# Designing a minibinder against ribosomal protein bL9

An arginine projects from a helix in the middle of this site, with a small hydrophobic patch to one side and an acidic helical stretch to the other. The target is large ribosomal subunit protein bL9 from a Dehalococcoidia bacterium, and the binder is a 92-residue design with two long helices.

Target sequence: MRVIFLEDVPNVGRAGEIKEVANGYGRNFLIPKKLALLANSPATSRIEAQPKLIAQNQTDEALVELAHQLEEKEVILKARVGAKDRLYGSITSADIAAELQSSAGLAVDKRKIELAEPIHQLGSYEVAIRLAKDIMPRIKVTVTAEERD

Starting binder: GGKIELSESNLEVIDFMAKFMEDMIEEMKDIFNLMKRLEEYGEAGKKAAEKVIRKKMEVLMQEMKILFRLIFNFFRFVYEDNLKKKLKKKKR

In silico complex, binder last:
């Protein structure tokens, strides 16, 4: 592989020099030790110089879009009811997560949906989703009666 | 004296530096575009976007340090390499 040296490496290369080196030596020593950059791909060299920080940015960019989509979202769940609008069962975080996936294609971990207790009545509920420590979009969950036979 | 000559390898490094700078400029544009979109986001989206902007600026600062180091080292190398050639020429 061709590399551009960032530092003098005795008997190998001088800072600012471009040279061919063995692939294993370049990938396993020069580049990880920040002694050289990969010459034929400036974009790859930027990534390999700061791989952890760049990977974190890509993950955080996905959170921006997910938070934005969730803040606009109303989730409508239909449930069977008995007397006084009480549900025969309950709506759980798992039910909300499943509906987000099926109706909007949004993958949310049910454990991140902050629902103090299962929903037992019809109505509208504001539910926070913890994407990160300080990134908690709120969705509107509306539980309506399922049509009878 | 002699003139400093740029080899094919030297031109390859110059091209690398130019492309590295072009990629950094594209990242600057990405930061600016995200900053313009902050008004479109709600509270959670804005917090997420501000975090991304801050981290992108940190990456950009590190890339600037790498580029400046490369520029200075490259010109020093070219100078030293041409001086070495001049010394070999005097041995005749």
């Amino acid at each position: 592989m061709r590399v551009i040296f960032l530092e003098d490496v005795p008997n190998v290369g001088r800072a600012g020099e471009i040279k061919e080196v063995a692939n294993g030596y370049g990938r396993n020593f020069l580049i990880p030790k920040k002694l050289a950059l990969l010459a034929n791909s400036p974009a790859t060299s930027r990534i390999e110089a700061q791989p952890k920080l760049i990977a974190q940015n890509q993950t955080d960019e996905a959170l921006v879009e997910l938070a934005h989509q969730l803040e606009e979202k109303e989730v409508i769940l239909k449930a069977r009811v008995g007397a006084k609008d009480r549900l025969y069962g309950s709506i759980t975080s798992a039910d909300i997560a499943a509906e987000l996936q099926s109706s909007a294609g949004l993958a949310v971990d049910k454990r991140k949906i902050e629902l103090a207790e299962p929903i037992h009545q019809l109505g509208s509920y504001e539910v926070a989703i913890r994407l990160a420590k300080d990134i908690m979009p709120r969705i509107k969950v509306t539980v309506t009666a399922e049509e009878r036979d | 004296g002699g003139k400093i000559e740029l080899s094919e390898s030297n031109l390859e490094v110059i091209d690398f530096m130019a492309k590295f700078m072009e990629d950094m400029i594209e990242e600057m544009k990405d930061i600016f575009n995200l900053m313009k979109r902050l008004e479109e986001y709600g509270e959670a989206g804005k917090k997420a976007a501000e975090k991304v902007i801050r981290k992108k600026m940190e990456v950009l600062m590190q890339e600037m340090k790498i580029l400046f180091r490369l520029i200075f080292n490259f010109f020093r190398f070219v100078y030293e390499d041409n001086l070495k050639k001049k010394l070999k020429k005097k041995k005749r």

Every structure and outcome here is computed, and none has been measured. Each mutant is made from, and compared with, the best design so far, called the baseline. Residues belong to the binder unless marked as the target's.

## 1. D23->Q + K47->R

D23, in the first helix, lies against target R46, while K47, in the second, grazes target D134 and I135. In terms of predicted binding, the mutant is on par with the baseline. Q23 shifts to target A43 and R47 hydrogen-bonds to the backbone of target D134, apparently an even trade.

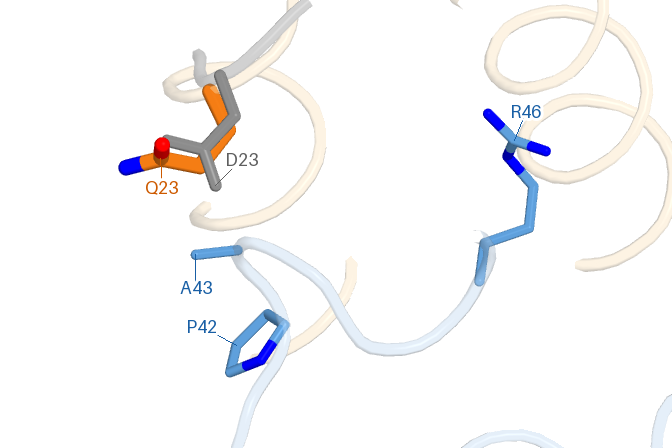
D23->Q near target P42, A43 and R46, with the old side chain gray, the new one orange and target residues blue, as in all close-ups. Here and below, any dashes link polar atoms that lie close in one sampled model; some don't hold up in repeat predictions, and the text doesn't count them.

## 2. M24->F + K56->E + R69->L

M24 brushes target R46, K56 pairs with target E61, and R69 binds target E7 and the backbone of L6. With these changes in place, computed binding stays level. F24 has no steady partner, E56 faces a like charge, and L69 keeps only packing against target L6. New contacts from D23 and L70 may offset the lost salt bridges.

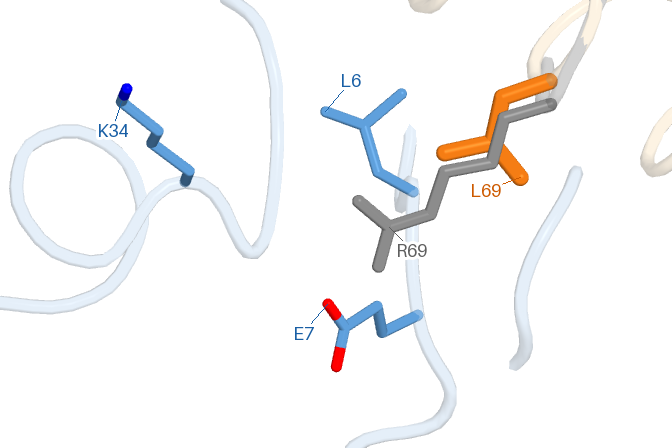
R69->L near target L6, E7 and K34.

## 3. E27->D + L34->K + V59->I

E27 only skims target R46, L34 has no steady partner, and V59 sits against target L53 and I54. The combination appears beneficial to predicted binding and becomes the baseline.

The shorter D27 forms a salt bridge with target R46, as D23 now does too. I59 adds packing against target Q50, and K34 comes near target E61. Better charge pairing and a fuller hydrophobic contact are both plausible causes.

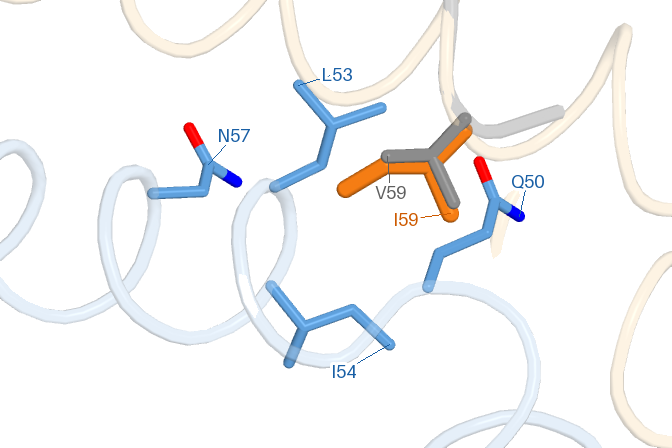
V59->I near target Q50, L53, I54 and N57.

## 4. F32->L + A44->S

F32 makes no steady target contact, while A44 nestles against target E71, M136 and P137. The mutant shows unchanged binding in the model. S44 sits more loosely, and the backbone of residues 43 to 45 loses its hydrogen bonds to target E71. Those bonds may be dispensable, or offset by K34 now pairing with target E61.

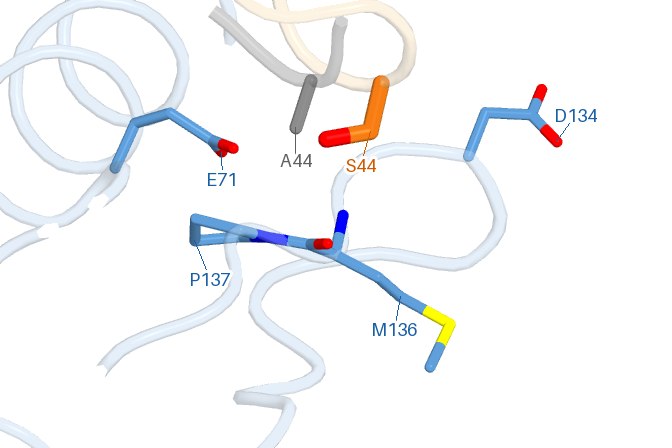
A44->S near target E71, D134, M136 and P137.

## 5. K51->I + R69->A

K51 forms a salt bridge with target D60, and R69 with target E7. What these changes do to predicted binding is essentially nothing. Both bridges vanish, suggesting that they contribute little, as is common for exposed charge pairs that compete with water.

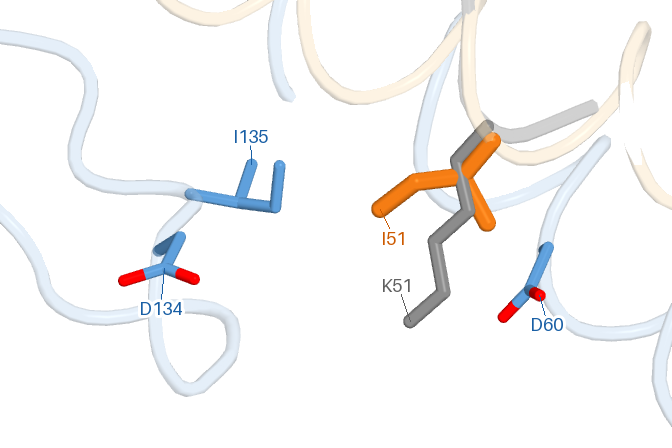
K51->I near target D60, D134 and I135.

## 6. M24->Y + V52->R

M24 is at the fringe of target R46, and V52 rests against target D60 and E61. Predicted affinity decreases relative to the baseline. Y24 stays peripheral and R52 pairs with target E61, but nearby A49 and K51 lose their packing. A long side chain at 52 may crowd the two helices apart.

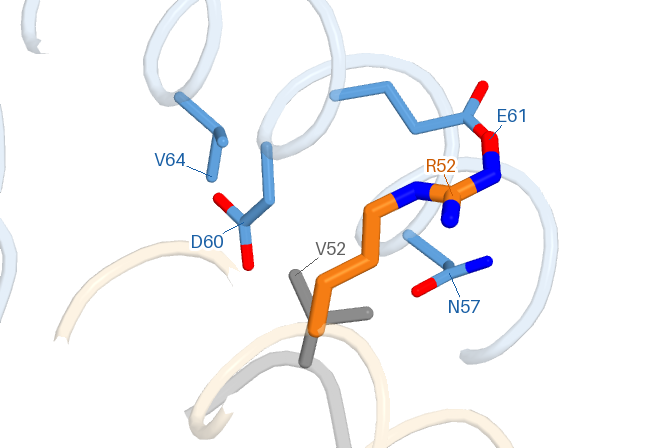
V52->R near target N57, D60, E61 and V64.

## 7. G45->T + K55->Q

G45 reaches target E71 through its backbone, and K55 lies along target Q56 and N57 while pairing with target D60. These changes presumably make the binder superior in the model, and both are carried forward.

T45 hydrogen-bonds to target E71, and Q55 to target N57 and D60. An amide can both donate and accept hydrogen bonds, which may suit this mixed polar surface. K34 and K51 also gain salt bridges, so the credit cannot be assigned to one change.

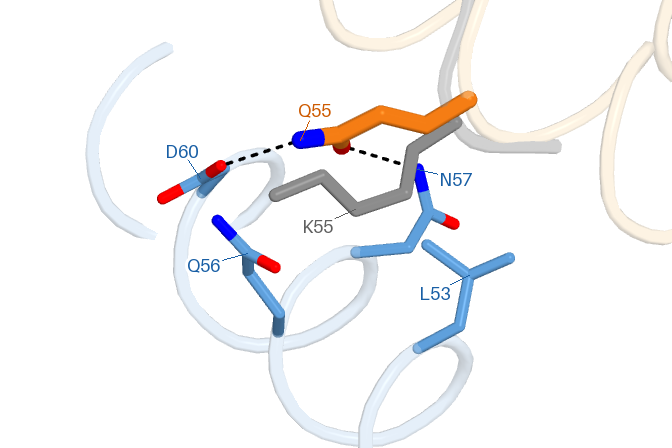
K55->Q near target L53, Q56, N57 and D60.

## 8. Y41->R + Q62->L + F74->T

Y41, in the connecting loop, covers target V64 and H68 and hydrogen-bonds to target E65. Q62 meets target Q50, and F74 grazes target G16. With all three replaced, expected binding holds steady. R41 trades ring packing for a salt bridge to target E65, perhaps a fair exchange, while L62 and T74 keep similar contacts.

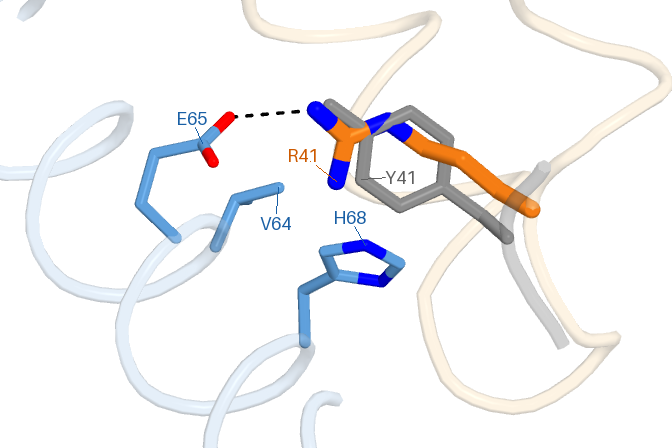
Y41->R near target V64, E65 and H68.

## 9. F20->L + D27->R + I59->V

F20 leans on target P42 and R46, D27 pairs with that arginine, and I59 spans target L53, I54 and N57. The set appears detrimental to computed binding. L20 moves to target I47, V59 no longer reaches target N57, and R27 puts positive charge beside target R46. Repulsion and thinner packing probably both contribute.

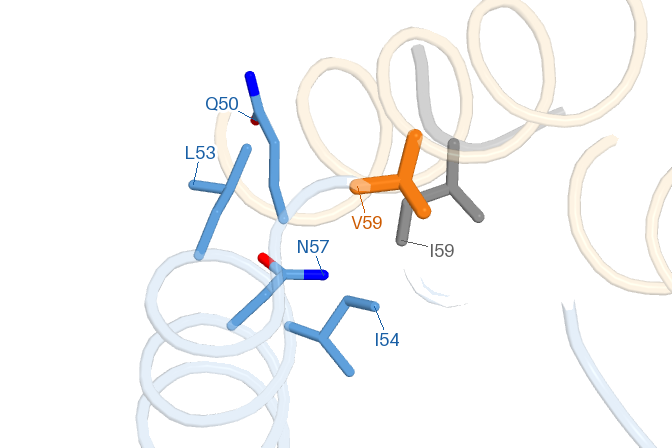
I59->V near target Q50, L53, I54 and N57.

## 10. D27->W + V52->H + K56->H

D27 pairs with target R46, V52 touches target N57, D60 and E61, and K56 binds target N57 and E61. The mutant shows reduced binding in the model. The salt bridges from 27 and 56 disappear, as do the hydrogen bonds to target N57 from 52, 55 and 56. Bulky rings seem a poor fit for these polar surroundings.

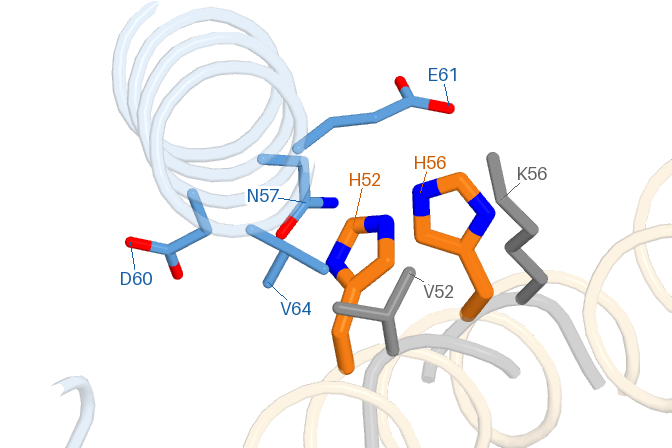
V52->H + K56->H near target N57, D60, E61 and V64.

## 11. Q55->K + F74->M

Q55 hydrogen-bonds to target N57 and D60, while F74 is marginal, near target G16. The predicted effect is to reduce binding. K55 makes neither hydrogen bond, and K56 and I59 also let go of target N57. Since M74 stays marginal, losing the glutamine is the likelier cause.

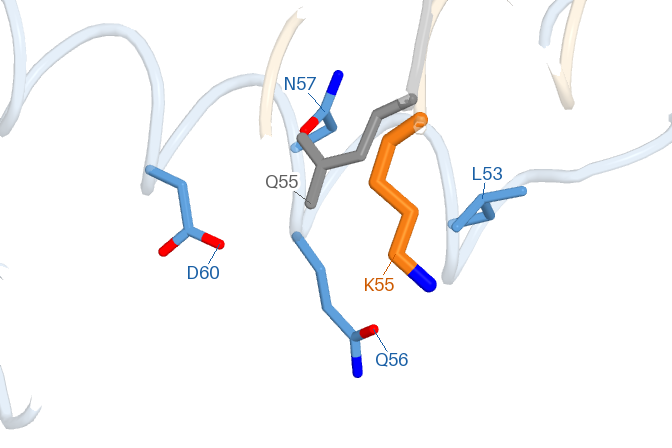
Q55->K near target L53, Q56, N57 and D60.

## 12. D27->E + T45->G + I59->V

D27 engages target R46, T45 target E71, and I59 target L53, I54 and N57. After all three revert to their starting identities, modelled affinity decreases. E27 loses the salt bridge despite keeping its charge, and V59 loses target I54 and N57. Backbone bonds to target E71 return around G45, but apparently do not compensate.

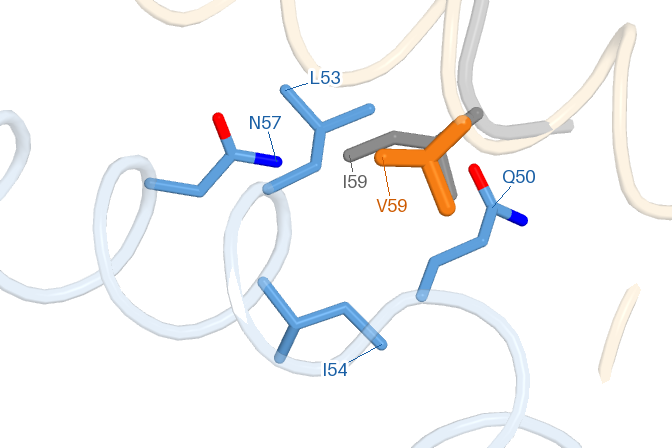
I59->V near target Q50, L53, I54 and N57.

## 13. F77->N + K84->E

F77 lies across target R14, G16 and E17, and K84 sits near the like charge of target R14. For predicted binding, the mutant matches the baseline. N77 hydrogen-bonds to the backbone of target A15, and E84 finds no steady partner. This edge seems not to need an aromatic ring.

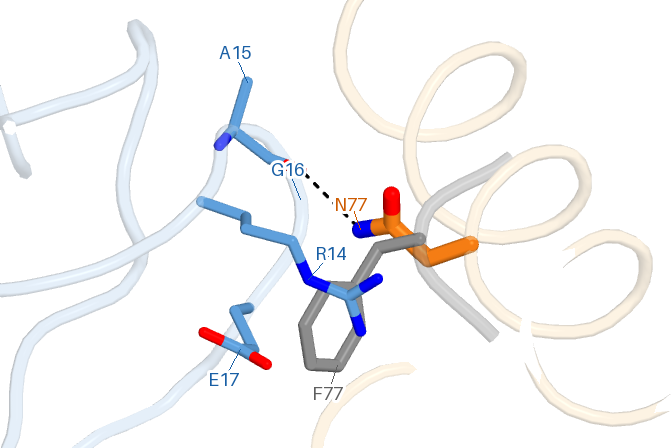
F77->N near target R14, A15, G16 and E17.

## 14. F16->H + E58->S + L70->K

F16 fills a patch formed by target I4, L37, A39, P42 and S45. E58 touches target L53, and L70 brushes target I4, F5 and L37. With these changes, computed binding falls sharply.

H16 withdraws from the hydrophobic residues, S58 loses contact, and K70 brings charge near target L6 and L37. Losing the phenylalanine anchor is the likeliest explanation, although no mutant tests it alone.

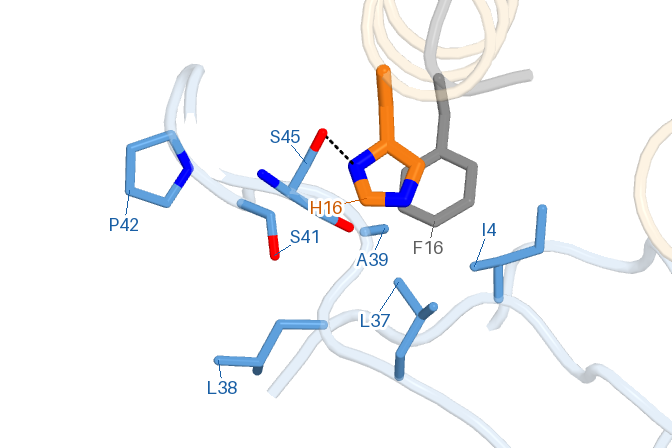
F16->H near target I4, L37, A39, P42 and S45.

## 15. A48->L + F77->V

A48 touches target I135, and F77 covers target R14, G16 and E17. The pair appears inconsequential for predicted binding. L48 extends to target D60, L63 and V64, while V77 covers less and K51 loses its salt bridge. Gains and losses may cancel.

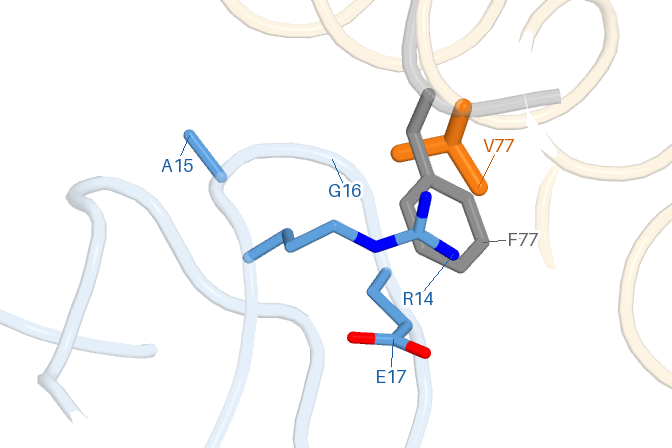
F77->V near target R14, A15, G16 and E17.

## 16. N33->D + Q62->N

N33 has no steady target contact, and Q62 rests against target Q50. The mutant shows improved binding in the model and becomes the baseline. The shorter N62 adds a hydrogen bond to target Q50, and I59 now packs against that residue too. This probably explains the gain, though D33, still without a partner, could act indirectly.

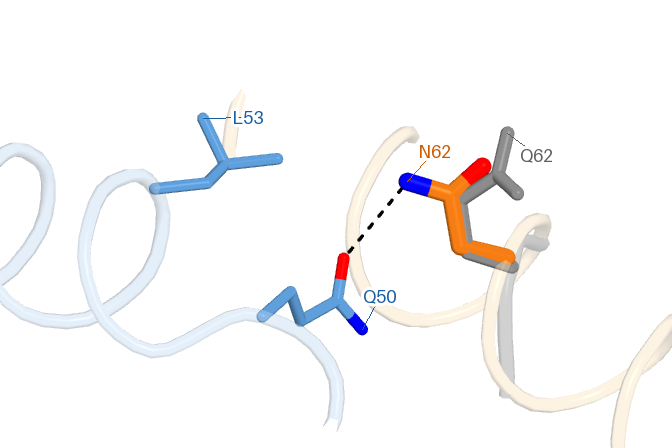
Q62->N near target Q50 and L53.

## 17. K34->E + E63->Y + L70->Y

K34 pairs with target E61, E63 pairs with target R46, and L70 grazes target I4, F5 and L37. Together the changes lower predicted binding. Y63 and Y70 both find new contacts, but Y63 gives up the salt bridge and E34 faces the like charge of target E61. The electrostatic cost seems to outweigh the added packing.

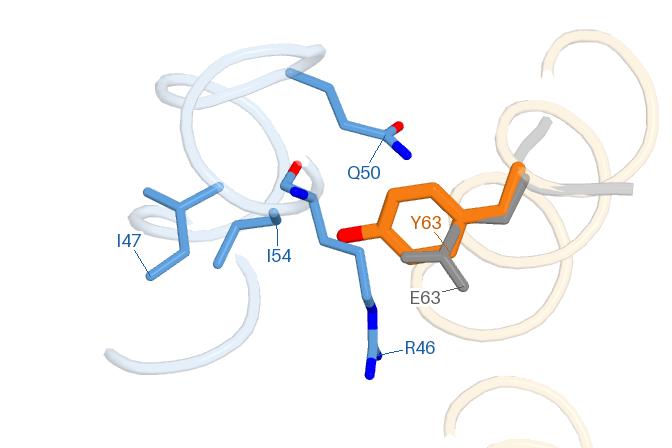
E63->Y near target R46, I47, Q50 and I54.

## What this target wants

The best design is mutant 16, carrying E27->D + N33->D + L34->K + G45->T + K55->Q + V59->I + Q62->N. It is predicted to bind far better than the start, with a confidently modelled interface.

Final binder: GGKIELSESNLEVIDFMAKFMEDMIEDMKDIFDKMKRLEEYGEATKKAAEKVIRQKMEILMNEMKILFRLIFNFFRFVYEDNLKKKLKKKKR

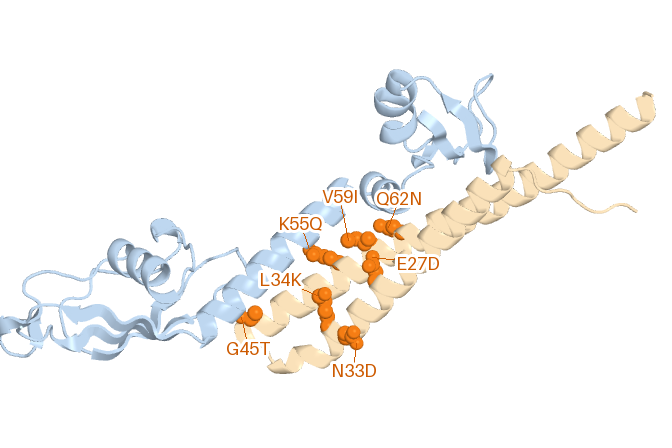
The final complex, with the target pale blue, the binder pale orange and side chains that differ from the start as orange spheres.

The predictions favor phenylalanine at 16 on the hydrophobic patch around target I4 and L37, and isoleucine at 59 against target L53 and I54. Around target R46 they favor aspartate at 27, supported by F20 and E63. Along the same target helix, they favor small V52 and well-placed polar groups: N62 for target Q50, Q55 for target N57 and D60, K34 for target E61, and T45 for target E71.

They disfavor polar replacements at the hydrophobic patch, bulk at 52, and like charges at 27 or 34. Positions 41, 44, 48, 51, 69 and 77 appear tolerant. Because every mutant combines changes, each of these preferences remains an inference.